Engineer: The target is an HK97 gp10 family phage protein from Lachnospiraceae: MGDFTVKLSGLKELSDDMEKLISHYPDEVNKSMKKAAREWKKDCDAKMPDSYGTGKGHIKKNWKTETEKGDLGVITKVSVSNQGAHFHWVENGHRKFDFHGHDTGGFVPGKHYAEKTRAEYETKFPEMIQATADRLLKGSNL

The starting design is a 72-residue minibinder: MSFEERIEAIEEELVKVLKEAEKAAKKAEKAQGKDEKKYKRLLRRIRSLIREYLILDLQKKYTIFLMNLGNN

The predicted pose of the binder on its target:
Amino acid sequence: MGDFTVKLSGLKELSDDMEKLISHYPDEVNKSMKKAAREWKKDCDAKMPDSYGTGKGHIKKNWKTETEKGDLGVITKVSVSNQGAHFHWVENGHRKFDFHGHDTGGFVPGKHYAEKTRAEYETKFPEMIQATADRLLKGSNL
Amino acid sequence: MSFEERIEAIEEELVKVLKEAEKAAKKAEKAQGKDEKKYKRLLRRIRSLIREYLILDLQKKYTIFLMNLGNN
């Protein structure tokens, strides 16, 4: 947020409203992004078979969410990754090897669970953005 | 236009409109009713620009966020 505060009596209420927006912004944005990460993970995980919780590197048990915050306490990065041993092979596809480790020449197509879930969120994120903006604007009378 | 370019354009417009609102407020203190209506109009414009700024800022953040979901 730039600093557009004007020290005139005629603009004081608007400057106060802007200060409220700035003061509420970190908590509202952080809450929204953390919620979106949890919901994205849940939706992506739900596409996977239950057997992935006990097989294929325990993919359903190995989600990791990481956040980084800047000096102002606002999240600068959120990532959701899967640390399961086979996640990248399931997602992206892989060469097919036989029991003896020989390349069969075949390819196992990726399932693209994460890619599909990201595509779904192209429409869900605008709704979340609007909801977060509405809360911030209401809280600051803007 | 990129998010950055659109945000910069709004910042520039905000600076201009704030300066005009300051001038109108001073004239309204001298009891010139026409400038009071102009002042109120400029305040509505400023509120609209702040709302657009907020939406673009959030859109930029969420676009980057989307790219960090499940890439590993």
């Amino acid at each position: 947020m730039g600093d557009f505060t004007v020290k005139l009596s005629g603009l004081k209420e608007l400057s106060d409203d802007m200060e409220k927006l700035i003061s509420h912004y970190p908590d509202e944005v952080n809450k929204s992004m953390k919620k979106a990460a949890r919901e994205w993970k849940k939706d992506c995980d739900a596409k996977m078979p239950d057997s992935y919780g006990t097989g294929k590197g325990h993919i359903k048990k190995n989600w990791k969410t990481e956040t980084e915050k800047g000096d102002l306490g606002v999240i600068t990065k959120v990532s959701v990754s899967n640390q399961g041993a086979h996640f990248h092979w399931v997602e992206n596809g892989h060469r097919k090897f036989d029991f003896h480790g020989h390349d069969t020449g075949g390819f196992v197509p990726g399932k693209h669970y994460a890619e599909k879930t990201r595509a779904e969120y192209e429409t869900k994120f605008p709704e979340m953005i609007q909801a977060t903006a509405d809360r911030l604007l209401k809280g600051s009378n803007l | 236009m990129s998010f950055e370019e659109r945000i910069e354009a709004i910042e520039e417009e905000l600076v201009k409109v704030l300066k005009e609102a300051e001038k109108a407020a001073k004239k309204a203190e001298k009891a010139q009713g026409k400038d009071e209506k102009k002042y109120k109009r400029l305040l509505r414009r400023i509120r609209s620009l702040i709302r657009e700024y907020l939406i673009l800022d959030l859109q930029k953040k969420y676009t980057i966020f989307l790219m960090n979901l499940g890439n590993n």

Where do they meet?

Analyst: Every structure and binding effect discussed here is computed, not measured. The binder's second helix lies along a largely hydrophobic surface, running from target L11 and L14 past Y25 and I129 to M33 and F125. The binder's tail then forms backbone hydrogen bonds with a target strand at V80.

Engineer: What does N72Y do at the tip of that tail?

Analyst: The calculation has no real preference. Asparagine only grazes the target, whereas tyrosine rests against target F87 and H88 and hydrogen-bonds to N92. The added contact brings no clear benefit, so the starting design remains the incumbent, our best so far.

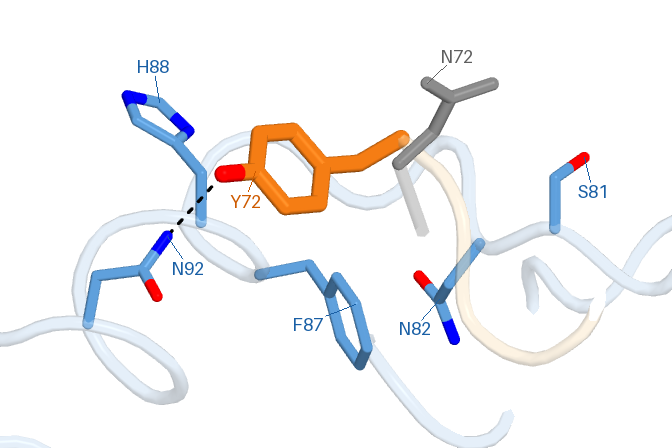
N72Y near target F87, H88 and N92, with the old side chain gray, the new one orange and target residues blue. The close-ups each come from a single predicted structure, whose polar contacts are dashed; some don't hold up in repeat predictions, and the text doesn't count them.

Engineer: And G70S, in the same loop?

Analyst: It comes out about level and is not kept. Serine preserves the backbone hydrogen bond with target V80, adds one to R118, and reaches W40 and F87. Losing glycine's flexibility may offset those gains.

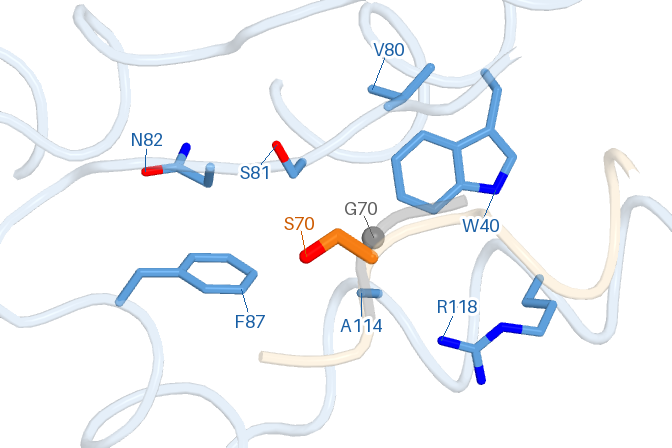
G70S among target W40, V80, F87 and R118.

Engineer: How about I50V, in the second helix?

Analyst: The calculation is indifferent. Valine, a carbon smaller, still meets target M18 but no longer reaches L142, suggesting that this contact is dispensable. Isoleucine stays.

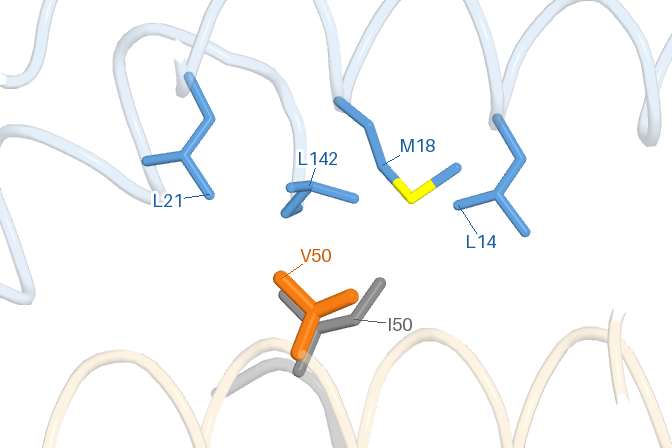
I50V beside target M18 and L142.

Engineer: What of N68T, at that helix's end?

Analyst: This mutant roughly ties with the incumbent, which stands. Both residues touch target S79, but the backbone pairing with V80 gives way to a hydrogen bond to the V78 backbone. That looks like an even trade along the strand.

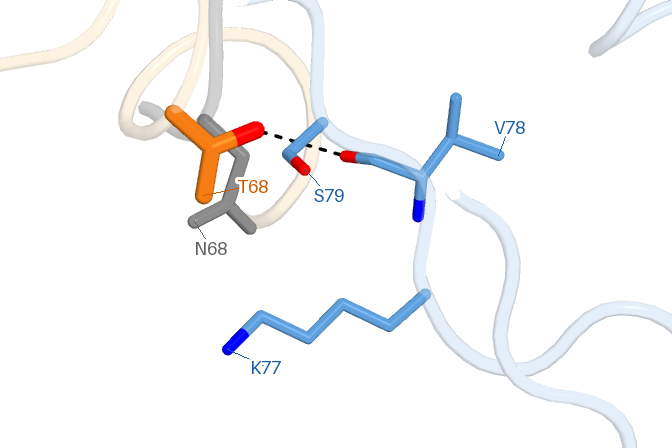
N68T alongside target K77, V78 and S79.

Engineer: What happens with F65M, a turn earlier?

Analyst: It is favored by the calculation and becomes the incumbent. Phenylalanine sits among target M33, A36, A37, V78 and F125, and methionine retains all but A36. Elsewhere, binder L58 and K61 reach target V29, and K61 hydrogen-bonds to the target's I75 backbone, though binder L69 loses its packing against target R118. A slimmer, flexible hydrophobic side chain may let the helix settle more comfortably.

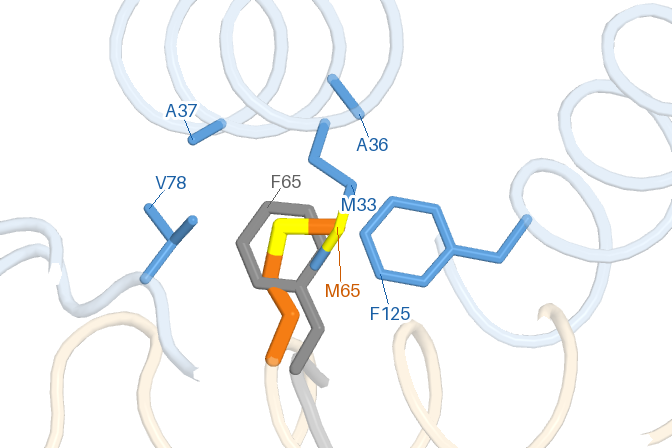
F65M among target M33, A36, A37, V78 and F125.

Engineer: With M65 in place, what does L58I do mid-helix?

Analyst: It is neither favored nor disfavored, so leucine remains. Either isomer contacts target V29, I129, T132 and A133, and this patch appears to tolerate the shifted branch.

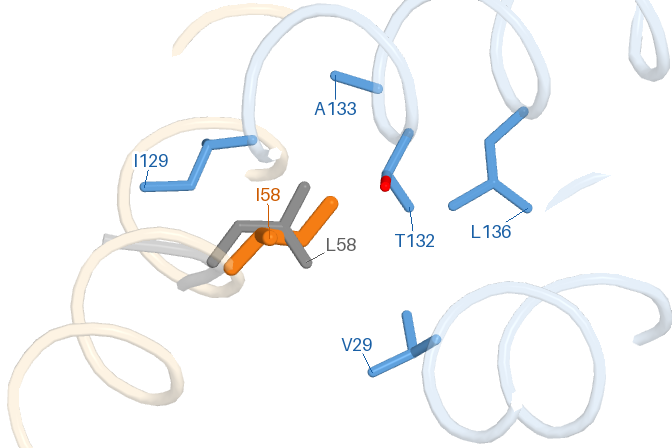
L58I against target V29, I129, T132 and A133.

Engineer: And I64D, next to the methionine?

Analyst: The calculation disfavors it. Isoleucine only brushes target T76 and K77, and aspartate finds no lasting partner, despite the nearby lysine. Binder M65 also loses target A37, and binder N68 loses target K77. Aspartate is a poor helix former, so it may unsettle its neighbours.

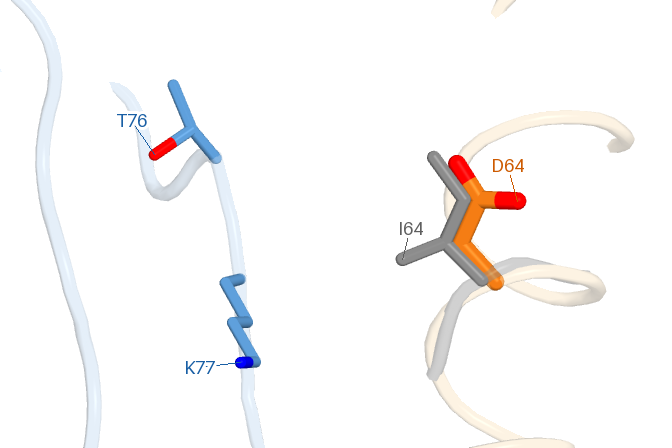
I64D near target T76 and K77.

Engineer: How does Y62M fare, on the same helix?

Analyst: This replacement is disfavored. Tyrosine hydrogen-bonds to the backbone of target S32 while lying against M33, A36, F125 and I129. Methionine touches S32, F125 and I129, but gives up the hydrogen bond along with M33 and A36. Hydrophobicity alone seems insufficient here.

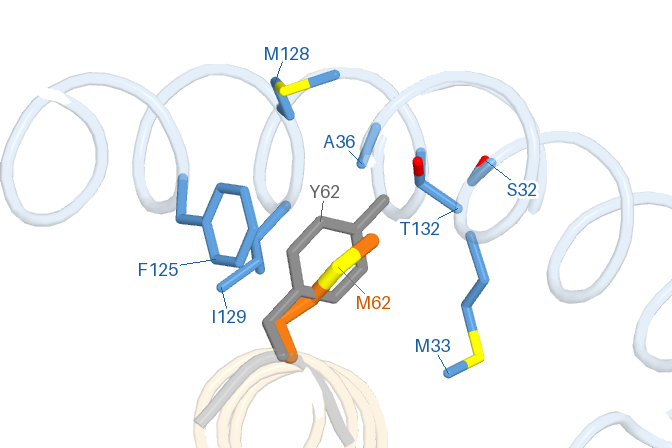
Y62M with target S32, M33, A36, F125 and I129.

Engineer: Back at position 65, what about M65I?

Analyst: The calculation favors the incumbent over it. Isoleucine holds target M33 and V78 but loses A37 and F125, and binder Y62 loses its bond to the target's S32 backbone. A shorter side chain that branches near the backbone probably cannot span the pocket as methionine does.

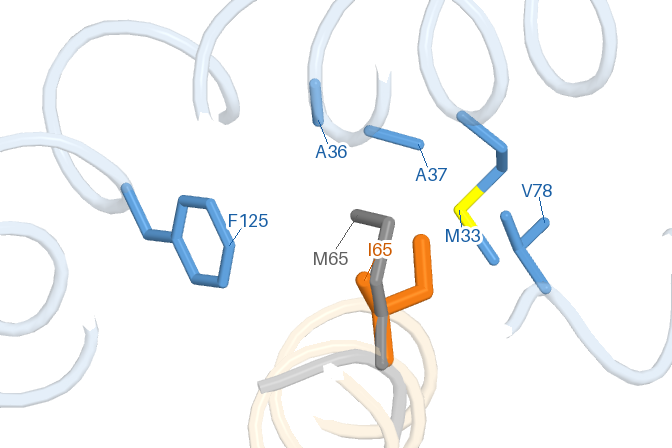
M65I amid target M33, A37, V78 and F125.

Engineer: What does Y62W give?

Analyst: A mutant that the calculation disfavors. Tryptophan keeps an aromatic ring against target M33, F125 and I129 and touches S32, but the hydrogen bond and the A36 contact disappear. A bigger ring apparently cannot substitute for a well-placed hydroxyl.

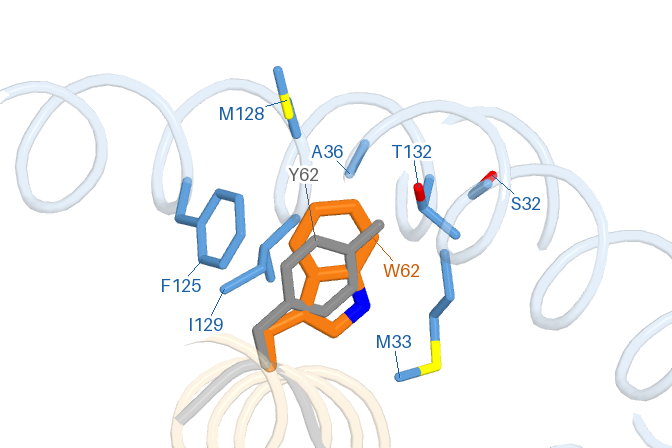
Y62W beside target S32, M33, F125 and I129.

Engineer: And Y62I?

Analyst: Also disfavored, so tyrosine stays. Isoleucine reaches only target F125 and I129. Like methionine and tryptophan, it forfeits both the S32 hydrogen bond and A36, which suggests that tyrosine's reach and polar tip suit this spot together.

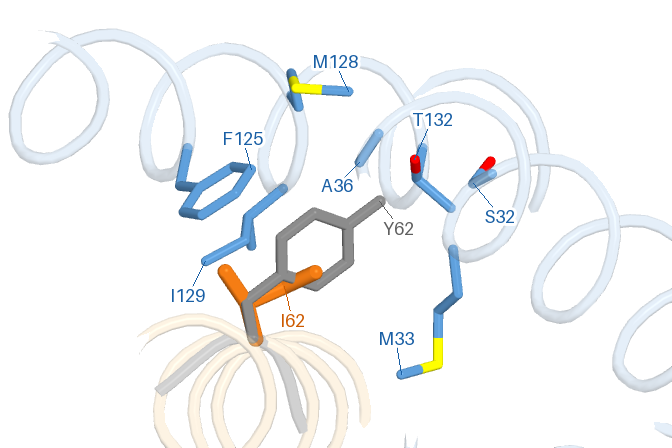
Y62I near target S32, A36, F125 and I129.

Engineer: What about L66K, a helical turn along?

Analyst: The calculation favors this replacement, and it joins M65 in the new incumbent. Leucine lies against target R118 and F125. Lysine gives up R118, keeps F125 and forms a salt bridge with E122. Its hydrocarbon stem plausibly does leucine's job while its charged end satisfies the acid. Contacts also shift on the binder's first helix, where L18 gains target D3, F4 and K7, so the salt bridge may not be the whole explanation.

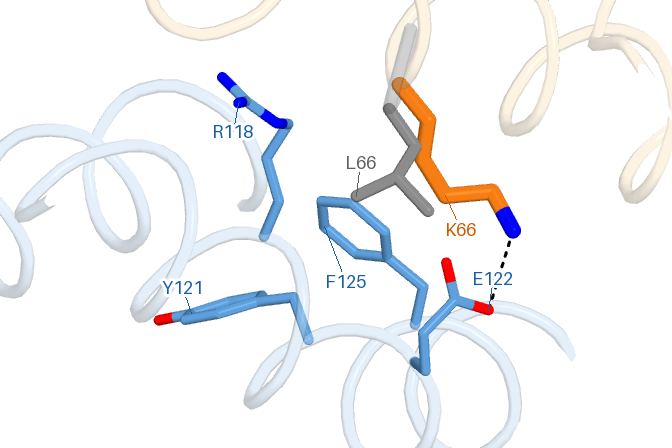
L66K with target R118, E122 and F125.

Engineer: On that first helix, what does A25L do?

Analyst: It makes no appreciable difference and is not carried forward. Alanine skims target K7, L8 and L11, while leucine makes fuller contact with L8 and L11. However, binder A28 loses target L11 and binder E29 loses target G10, so the extra bulk may merely redistribute contact.

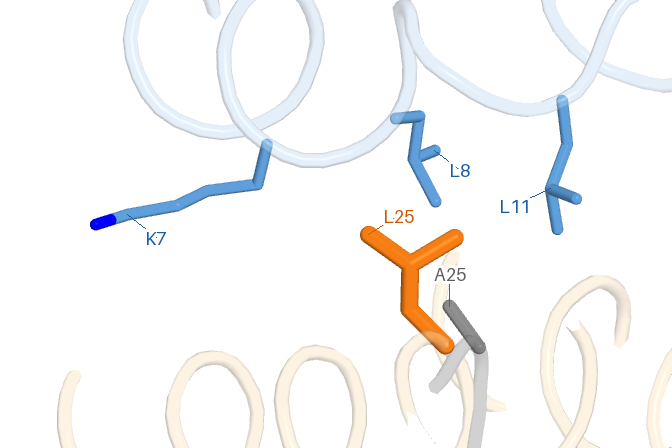
A25L facing target K7, L8 and L11.

Engineer: How does M65W compare with the incumbent?

Analyst: It is strongly disfavored by the calculation. Tryptophan keeps methionine's current partners, target A36, A37, V78 and F125, and adds M33 and a hydrogen bond to the V78 backbone. Those local contacts do not explain the drop. Farther off, binder L18 loses target D3, F4 and K7, so the bulky ring may alter how the whole binder sits.

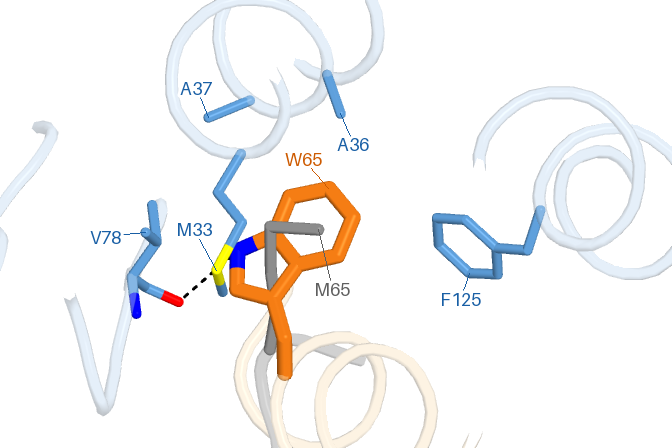
M65W among target M33, A36, A37, V78 and F125.

Engineer: And L54R, in the middle of the second helix?

Analyst: The calculation disfavors it heavily. Leucine nestles among target M1, Y25, A133, L136 and L137. With arginine, the binder cannot be placed reliably, so there are no new contacts to describe. The likely problem is burying a long, charged side chain in a hydrophobic patch.

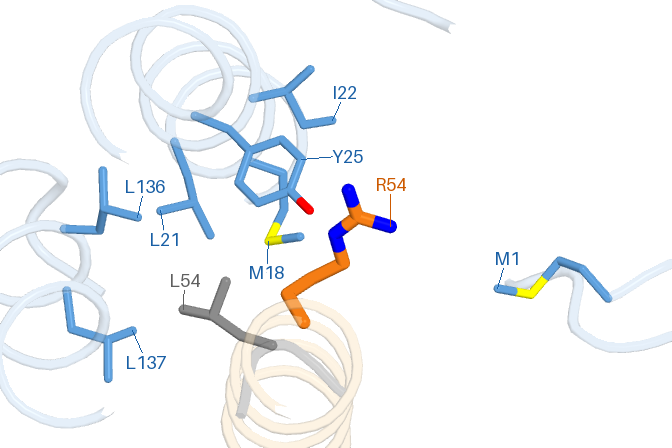
L54R with target M1, Y25, L136 and L137.

Engineer: What about L43I, earlier in that helix?

Analyst: This mutant is disfavored by a wide margin. Both isomers touch target L14, so that contact offers no explanation. Binder L18 moves from target D3, F4 and K7 to L8 and L11. Branching nearer the backbone might rearrange this end of the interface, though that is uncertain.

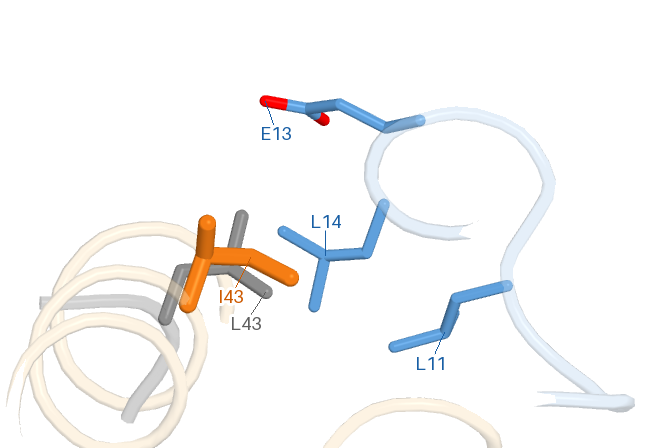
L43I near target L11, E13 and L14.

Engineer: Which design is best overall?

Analyst: The one carrying F65M and L66K: MSFEERIEAIEEELVKVLKEAEKAAKKAEKAQGKDEKKYKRLLRRIRSLIREYLILDLQKKYTIMKMNLGNN

The calculation favors it strongly over the start, and its interface is predicted with confidence.

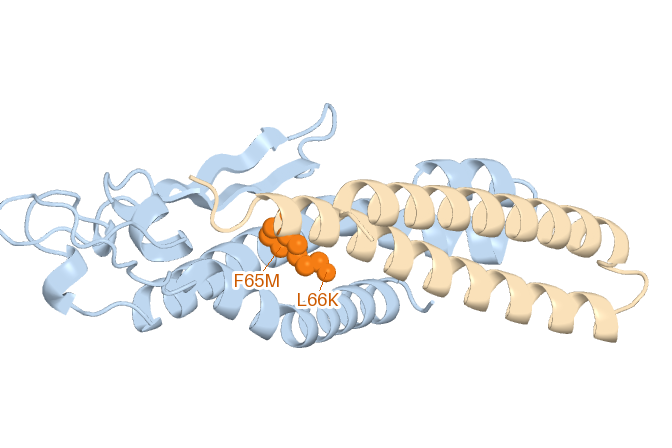
The whole final complex, with the target pale blue, the binder pale orange, and the side chains from F65M and L66K as orange spheres.

Engineer: So what does this target want from a binder?

Analyst: The predictions favor a long helix with a hydrophobic face and selected polar partners. On the binder, that means leucine at 43 and 54, and tyrosine at 62 to hydrogen-bond with target S32. Position 65 does best with slender methionine reaching target V78 and F125, and 66 with lysine pairing with target E122. Binder positions 50 and 58 tolerate a similar aliphatic residue, while the tail pairs its backbone with target V80 and gains little from the extra contacts tried.

The predictions argue against arginine at binder position 54, aspartate at 64, isoleucine at 43 or 65, bulky rings at 65, and replacing Y62. Across these mutants, a side chain's fit appears to matter more than how much of the target it touches.